Interviewer: How does an antibody hold a site where exposed backbone and charged side chains sit among greasy ones? The target is a DUF7352 domain-containing protein from Bacteroidota.

Its sequence is: MKAIYKYQLPIQETHILELPEGYEIIRVEAIDGLFFLWAIVNTNENHPKTKCYLEFYKTGQPFKSEDLESLSFLGTCKLFIGQELCLYVFENFKPLWT

The starting antibody Fv, numbered sequentially along each chain, is: VH: EVKLVESGGGLVQPGGSLKLSCATSGFTFGESNMYWVRQNSEKRLEWVAFISGLGTYIFYADIVKGRFTISRDNAKNTLYLQMSRLKSEDTAMYYCTRAAEIRVRGGVTVGILYDWGQGTLVTVSA VL: DIQMTQTTSSLSASLGDRVTISCRASQDIKNYLNWYQQKPDGTVKLLIFYASNLASGVPSRFSGSGSGTDYSLTISNLEQEDIATYFCQQYRNGKYTFGGGTKLEIL

Co-folded model of the target and the binder:
């Protein structure tokens, strides 16, 4: 059975999120000063998990690699931690940093 | 196995400066978000500063903004706090903490100060 | 800013007792709340995260409950090692604020 699950994410440059194989990320958004990601997932607790590699960028921040073909843009969000921070969120299908 | 060891505390006069260090081991430091948290003589805990794993995202509590600088040296597995223009209200035990992720059904929870050092005492007194 | 209040600063109980420590937020924190234990030697560890989830290695006699603005930590079957100060902490708005702490003493 599949459902939409919500995942809270840290504020950091990269993040590895373990998700059920065959996941589909459908939304990223900041709500109440916290960052969230929504994905369609298989809800069977024994379903195999895989790694989802996320990269976070602010305006003007250089990309980690000049080859952007492995990146899939997921959206933007604004976070407020004492000041405004606007992040651009990508999934990386060929991460070099791990 | 996870170790966080603060140092650099001491007695300093108002208006003075001090640099704290936190030596770490037992985890991948460059992948970890780090915090400074302080505890005053009334045992009140207060978040001071945050730095992301590569140092790209940095936040300060309002009361220390402009006076304190958090930094990290990932090659040395060390976190720093440079304190300047110190005031008597900055007197506290300063803790280095490591953020951790814990999965719950339907998401990952963040903002958890999972590993704490022993603290280093800063006293600001005339 | 979200203020966190622990109105009981100190409490005494006997071995085997059940105690409840309260924490109140100045506004709804949507279960974005953790509980920490600070031993007399100053060491701090996480007990409860996201209002009710037990951290790894924490005995099941600890439990968390509550919602909205009112949260509680319950310790059942009190043991000598539970002598400590207990702090709540909210993280809803990305600014982390702590309660004033509740010191637990065992008679």
């Amino acid at each position: 059975m599949k459902a939409i699950y919500k995942y809270q994410l840290p504020i950091q440059e990269t993040h590895i999120l373990e998700l059920p194989e065959g996941y589909e990320i459908i939304r990223v958004e900041a709500i109440d000063g916290l960052f969230f990601l929504w994905a369609i997932v298989n809800t069977n607790e024994n379903h195999p998990k895989t790694k989802c590699y996320l990269e976070f960028y602010k305006t003007g921040q250089p990309f980690k690699s000049e080859d952007l073909e492995s990146l899939s843009f997921l959206g933007t969000c604004k976070l407020f931690i004492g000041q405004e921070l606007c992040l651009y969120v990508f999934e990386n299908f060929k991460p070099l940093w791990t | 196995e996870v170790k966080l060891v603060e140092s650099g505390g001491g007695l300093v006069q108002p208006g003075g400066s001090l640099k704290l260090s936190c030596a770490t081991s037992g985890f991948t430091f460059g992948e970890s978000n780090m915090y400074w948290v302080r505890q005053n003589s009334e045992k009140r805990l207060e978040w001071v500063a945050f730095i992301s794993g590569l140092g790209t995202y940095i936040f300060y509590a309002d009361i220390v903004k402009g006076r304190f600088t958090i930094s990290r040296d990932n090659a040395k597995n060390t976190l720093y706090l440079q304190m300047s223009r110190l005031k008597s209200e900055d007197t506290a035990m300063y803790y280095c903490t490591r953020a951790a992720e814990i999965r719950v059904r339907g998401g990952v929870t963040v903002g958890i100060l999972y590993d704490w050092g022993q603290g280093t005492l800063v006293t600001v007194s005339a | 800013d979200i203020q966190m209040t622990q109105t009981t600063s100190s409490l005494s109980a006997s071995l085997g007792d059940r105690v409840t420590i309260s924490c109140r937020a100045s506004q709804d924190i949507k279960n974005y709340l953790n509980w920490y234990q600070q031993k007399p030697d100053g060491t701090v560890k996480l007990l409860i995260f996201y209002a009710s989830n037990l951290a790894s290695g924490v005995p099941s006699r600890f439990s968390g409950s509550g919602s909205g603005t009112d949260y509680s930590l319950t310790i059942s079957n009190l043991e000598q090692e539970d002598i400590a100060t207990y702090f709540c902490q909210q993280y809803r708005n990305g600014k982390y604020t702590f309660g004033g702490g509740t010191k637990l003493e065992i008679l």

Designer: It has to cover the greasy surface while giving buried polar groups partners to replace water. All the structures and outcomes here come from computer models of the interface, and none is measured.

Interviewer: With heavy-chain N33T, is the binder predicted to become less sticky toward the target?

Designer: Yes, far less. In CDR-H1, N33 hydrogen-bonds to the backbone of target I11 and rests against Q12. Threonine gives no reliable pose, perhaps because its shorter, branched side chain cannot reach that backbone. The starting design remains the running best.

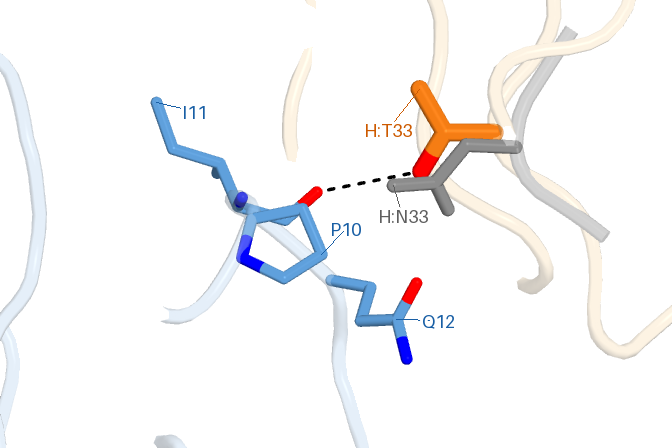
Heavy-chain N33T by target P10, I11 and Q12, with the old side chain gray, the new one orange and target residues blue. Throughout, dashed lines are the polar contacts of just the one model drawn; the description keeps to bonds found in a majority of the models.

Interviewer: Does heavy-chain Y57F undermine what the running best already does well?

Designer: No, it builds on it in the prediction, and carries forward. This CDR-H2 ring lies against target I11, Q12, E13, K58 and L87. Removing its hydroxyl costs hydrogen bonds to target Q61 and the F56 backbone, but adds packing against F56 and L85. Heavy-chain T56 and K65 and light-chain K95 also gain contacts. A plain ring probably settles better among these greasy neighbors.

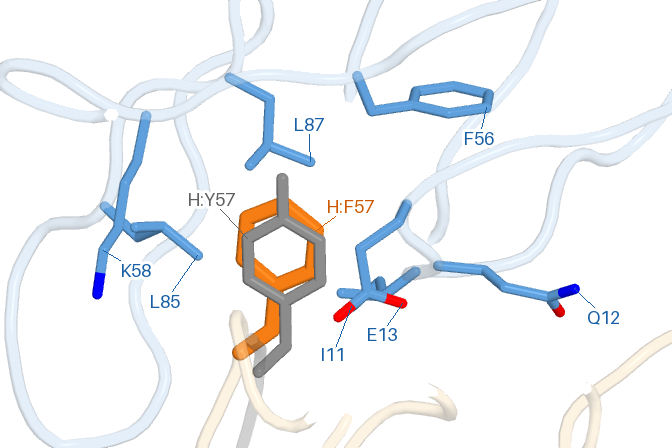
Heavy-chain Y57F among target I11, Q12, E13, F56, K58, L85 and L87.

Interviewer: Would heavy-chain S52G/T109I with light-chain K95S hurt the binder's grip?

Designer: Yes, predicted binding weakens sharply. Heavy-chain S52 and T109 hydrogen-bond to target E13 and Q8 respectively, and light-chain K95 leans on target I81. Both hydroxyls and the long lysine go at once, so the resulting lack of a dependable pose has no single culprit.

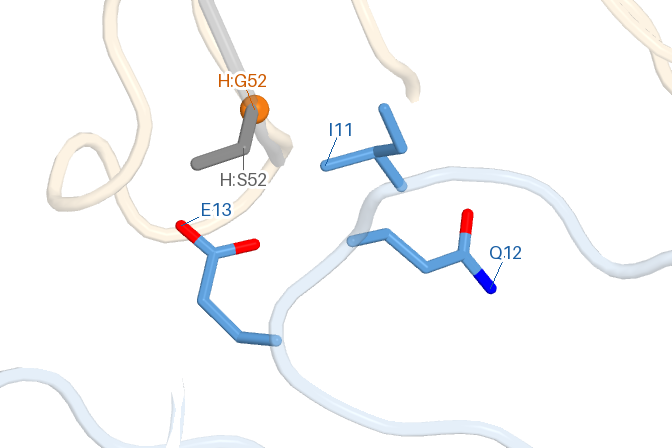
Heavy-chain S52G near target I11, Q12 and E13.

Interviewer: Does heavy-chain S52E alone make the binder less sticky?

Designer: Yes, much less in the model, which cannot place it with confidence. Glutamate replaces a small hydrogen-bond donor with a larger, negative group beside the negative target E13. Repulsion and crowding are both plausible.

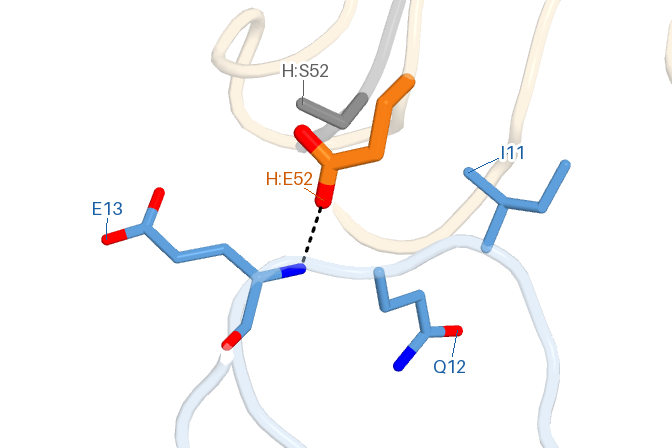
Heavy-chain S52E near target I11, Q12 and E13.

Interviewer: Does light-chain R92N undermine the running best?

Designer: Yes, the predicted interface suffers. In CDR-L3, arginine forms a salt bridge with target D32, which the shorter, neutral asparagine only grazes. Light-chain N93 picks up target G33 and I81, but heavy-chain V110 slips off target Q8 and L9. The charge pair seems worth keeping.

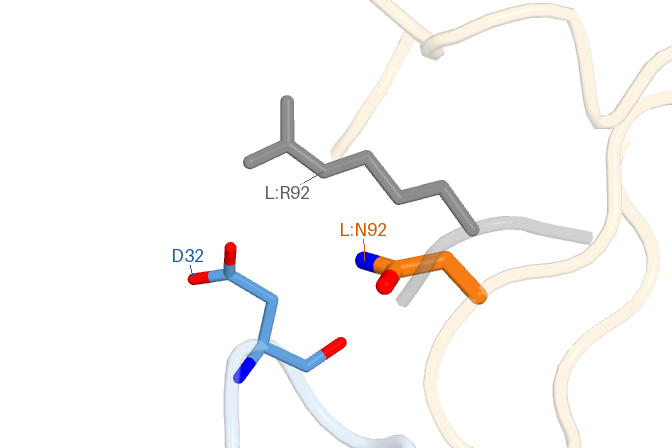
Light-chain R92N by target D32, with the old binder laid onto the new pose.

Interviewer: Would heavy-chain T56S hurt the grip?

Designer: Yes, it is expected to weaken binding. Serine keeps the CDR-H2 hydrogen bonds to target E13 and K58 but loses the packing against K58. Threonine's methyl group probably supplies that fit against the lysine's carbon chain.

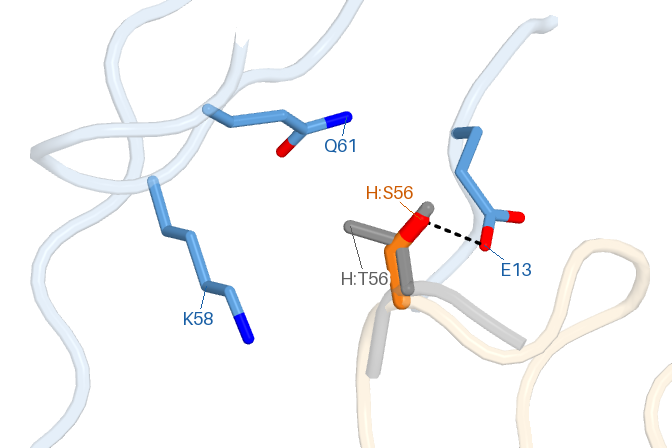
Heavy-chain T56S with target E13, K58 and Q61.

Interviewer: With heavy-chain V108Q/V110L and light-chain R92Y, does stickiness drop?

Designer: Yes, steeply in the prediction, and no convincing pose remains. In CDR-H3, V108 only brushes target Q8, while V110 sits against Q8, L9 and P10. Leucine may crowd that stretch, and tyrosine cannot replace the salt bridge to target D32, but these effects are inseparable here.

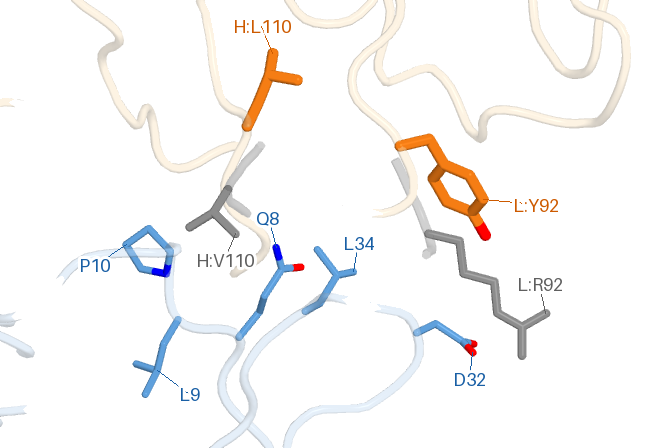
Heavy-chain V110L and light-chain R92Y with target Q8, L9, P10, D32 and L34.

Interviewer: Does heavy-chain V108I with light-chain Y91K undermine the running best?

Designer: Yes, computed binding is weaker. Isoleucine, like valine, scarcely meets target Q8, and lysine loses the tyrosine's faint contact with target Q8 and L34. Despite some gains elsewhere, heavy-chain F59 leaves target I11, and heavy-chain V110 leaves target Q8 and L9. The pair seems to disturb its neighbors' fit.

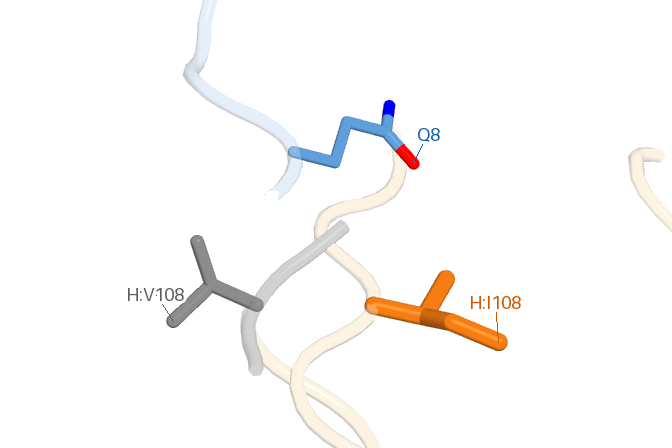
Heavy-chain V108I beside target Q8.

Interviewer: Would heavy-chain S32H/V108I/V110A hurt the grip?

Designer: No, it is predicted to improve it, and all three mutations join Y57F in the running best. I108 now lies against target Y7, Q8 and L17 and pairs backbones with Q8. A110 keeps valine's packing and adds a backbone hydrogen bond to Q8. H32, where serine made no lasting contact, just reaches target Q12, which heavy-chain E31 and N33 also engage. Alanine may let the loop draw closer, though no mutation is isolated.

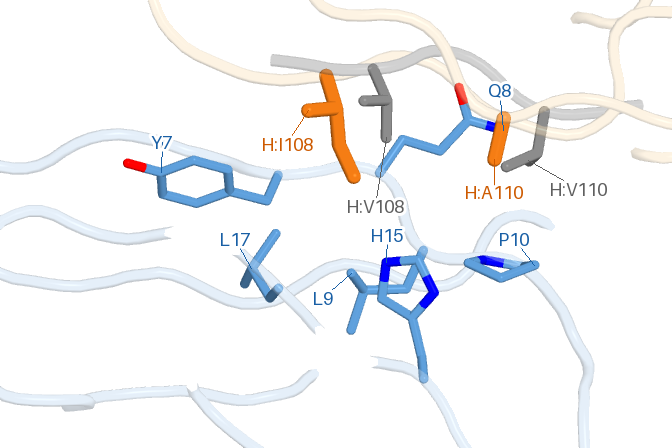
Heavy-chain V110A and V108I with target Y7, Q8, L9, P10, H15 and L17.

Interviewer: Do heavy-chain G53P/L54I and light-chain R92I leave the binder less sticky?

Designer: Yes, less sticky in the model. Proline has no backbone NH, so heavy-chain position 53 trades its hydrogen bond to target E13 for contact with Q12. I54 preserves leucine's contacts with E13. Light-chain I92 gives up the salt bridge to lie against target G33 and L34, although light-chain K30 now pairs with target D32. Either lost polar contact could matter.

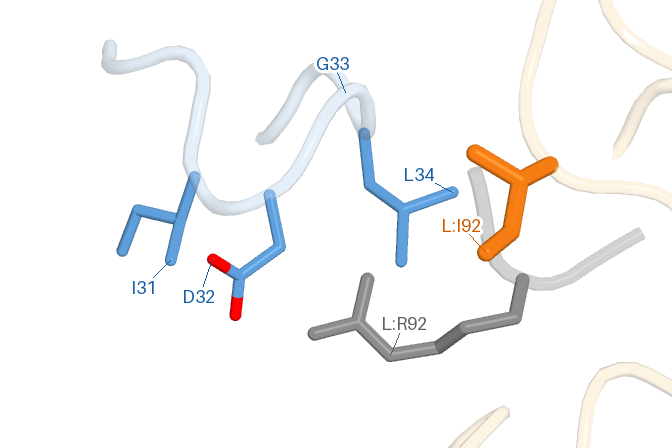
Light-chain R92I with target I31, D32, G33 and L34.

Interviewer: Does heavy-chain F57L/G107L undermine the running best?

Designer: Yes, severely, by prediction. Of the broad patch under phenylalanine, leucine retains only target L87, and heavy-chain T56 and F59 lose packing too. L107 loses glycine's slight contact with target K6 and Y7. The missing ring is the likelier cause, though replacing glycine could also strain CDR-H3.

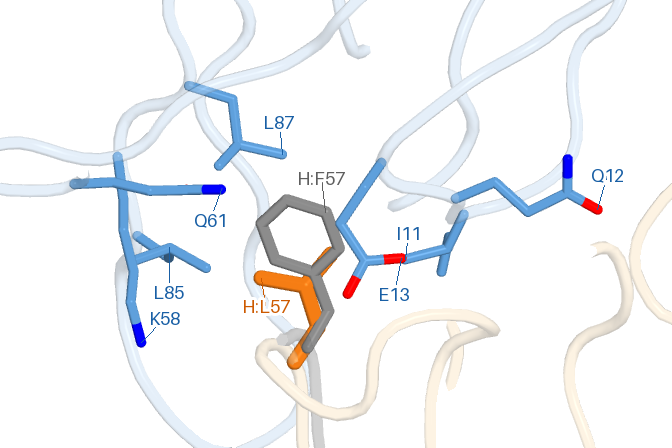
Heavy-chain F57L among target I11, Q12, E13, K58, Q61, L85 and L87.

Interviewer: Would heavy-chain G106D hurt the grip?

Designer: No, predicted binding holds about steady, and the running best keeps glycine. Glycine skims target Y5 and K6, whereas aspartate rests on Y5, and heavy-chain R103 gains a hydrogen bond to the target E18 backbone. These contacts bring no clear benefit.

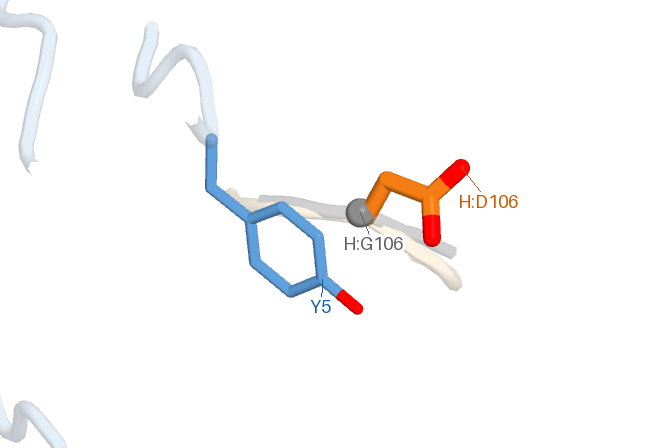
Heavy-chain G106D beside target Y5.

Interviewer: With heavy-chain S52V and light-chain Y91M/N93W, is the binder less sticky?

Designer: Yes, far less in the model, with no trustworthy pose. Valine cannot make serine's hydrogen bond to target E13. Light-chain Y91 and N93 make only glancing contacts around target L34, but tryptophan adds considerable bulk. The result fits a need for serine without proving it.

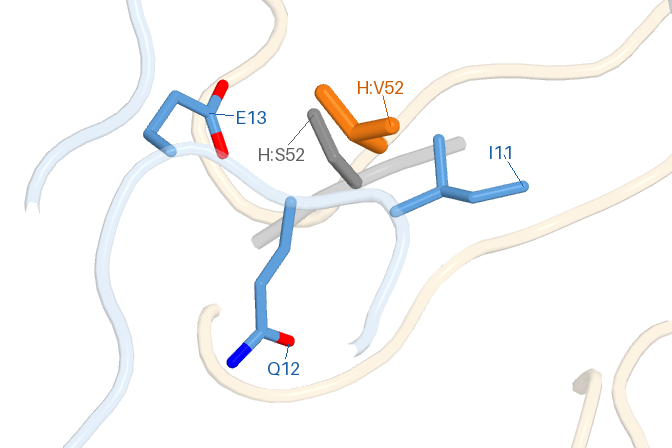
Heavy-chain S52V near target I11, Q12 and E13.

Interviewer: Does heavy-chain S52D/L54D/G55L undermine the running best?

Designer: Yes, predicted binding falls a long way, and the pose becomes uncertain. All three original residues hydrogen-bond to target E13, L54 and G55 through their backbones. Two aspartates probably repel that glutamate, and losing glycine may distort the turn around it.

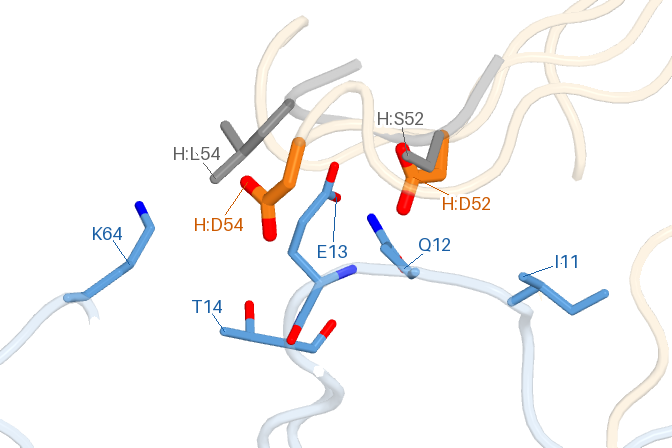
Heavy-chain L54D and S52D with target I11, Q12, E13, T14 and K64, the variant laid onto the earlier design's pose.

Interviewer: Would heavy-chain V104I/I108M hurt the grip?

Designer: No, it should improve it, according to the prediction, and both mutations are kept. Methionine retains target Y7, L17 and the backbone pairing with Q8, trades packing on Q8 for L9 and H15, and adds backbone pairing with K6. Its flexible, unbranched chain may suit this strand edge. Position 104 makes no steady contact either way, but an indirect contribution is possible.

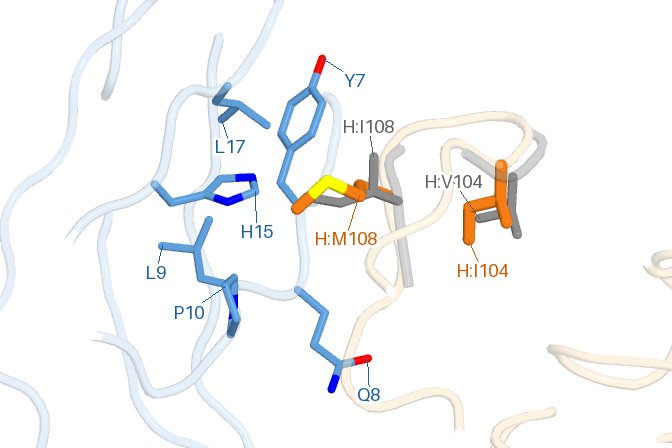
Heavy-chain I108M and V104I with target Y7, Q8, L9, P10, H15 and L17.

Interviewer: Does heavy-chain F59Q with light-chain R92V/G94S make the binder less sticky?

Designer: Yes, much less in the prediction, with no credible pose. Heavy-chain F59 covers target I11, I81 and L85, a greasy patch ill suited to glutamine. Valine removes the charge facing target D32, and serine adds a side chain where glycine skirts target D32, G33 and I81. Any of these could contribute.

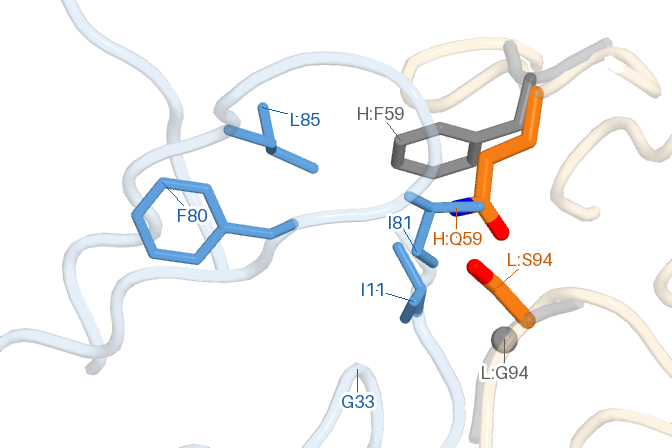
Heavy-chain F59Q and light-chain G94S with target I11, G33, F80, I81 and L85, the variant laid onto the earlier design's pose.

Interviewer: Which design is best overall?

Designer: The one carrying heavy-chain S32H/Y57F/V104I/I108M/V110A, where position 108 begins as valine, with the light chain unchanged. It is predicted to bind far better than the start, with a confidently modelled interface.

Its sequence is: VH: EVKLVESGGGLVQPGGSLKLSCATSGFTFGEHNMYWVRQNSEKRLEWVAFISGLGTFIFYADIVKGRFTISRDNAKNTLYLQMSRLKSEDTAMYYCTRAAEIRIRGGMTAGILYDWGQGTLVTVSA VL: DIQMTQTTSSLSASLGDRVTISCRASQDIKNYLNWYQQKPDGTVKLLIFYASNLASGVPSRFSGSGSGTDYSLTISNLEQEDIATYFCQQYRNGKYTFGGGTKLEIL

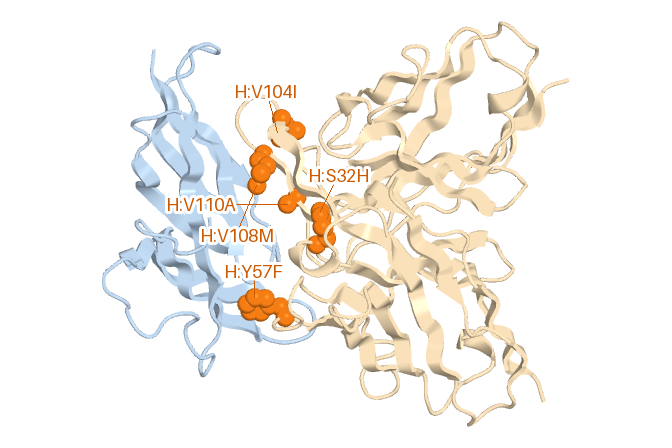
The whole final complex, target pale blue and binder pale orange, with side chains that differ from the start as orange spheres.

Interviewer: What does this target want from a binder?

Designer: The predictions favor heavy-chain phenylalanines at 57 and 59 over the greasy patch around target I11 and L85, and heavy-chain N33 reaching the I11 backbone. Around target E13, they favor a heavy-chain turn rich in hydrogen-bond donors, with S52, G53, G55 and T56 intact. Along target K6 to P10, they favor CDR-H3 backbone pairing, with a long hydrophobic residue at 108 and a small one at 110, although those gains come in combinations. Light-chain R92 supplies the positive partner for target D32.

They argue against acidic residues near target E13, losing the ring at heavy-chain 57 or the methyl at 56, and trading the light-chain arginine for a neutral side chain.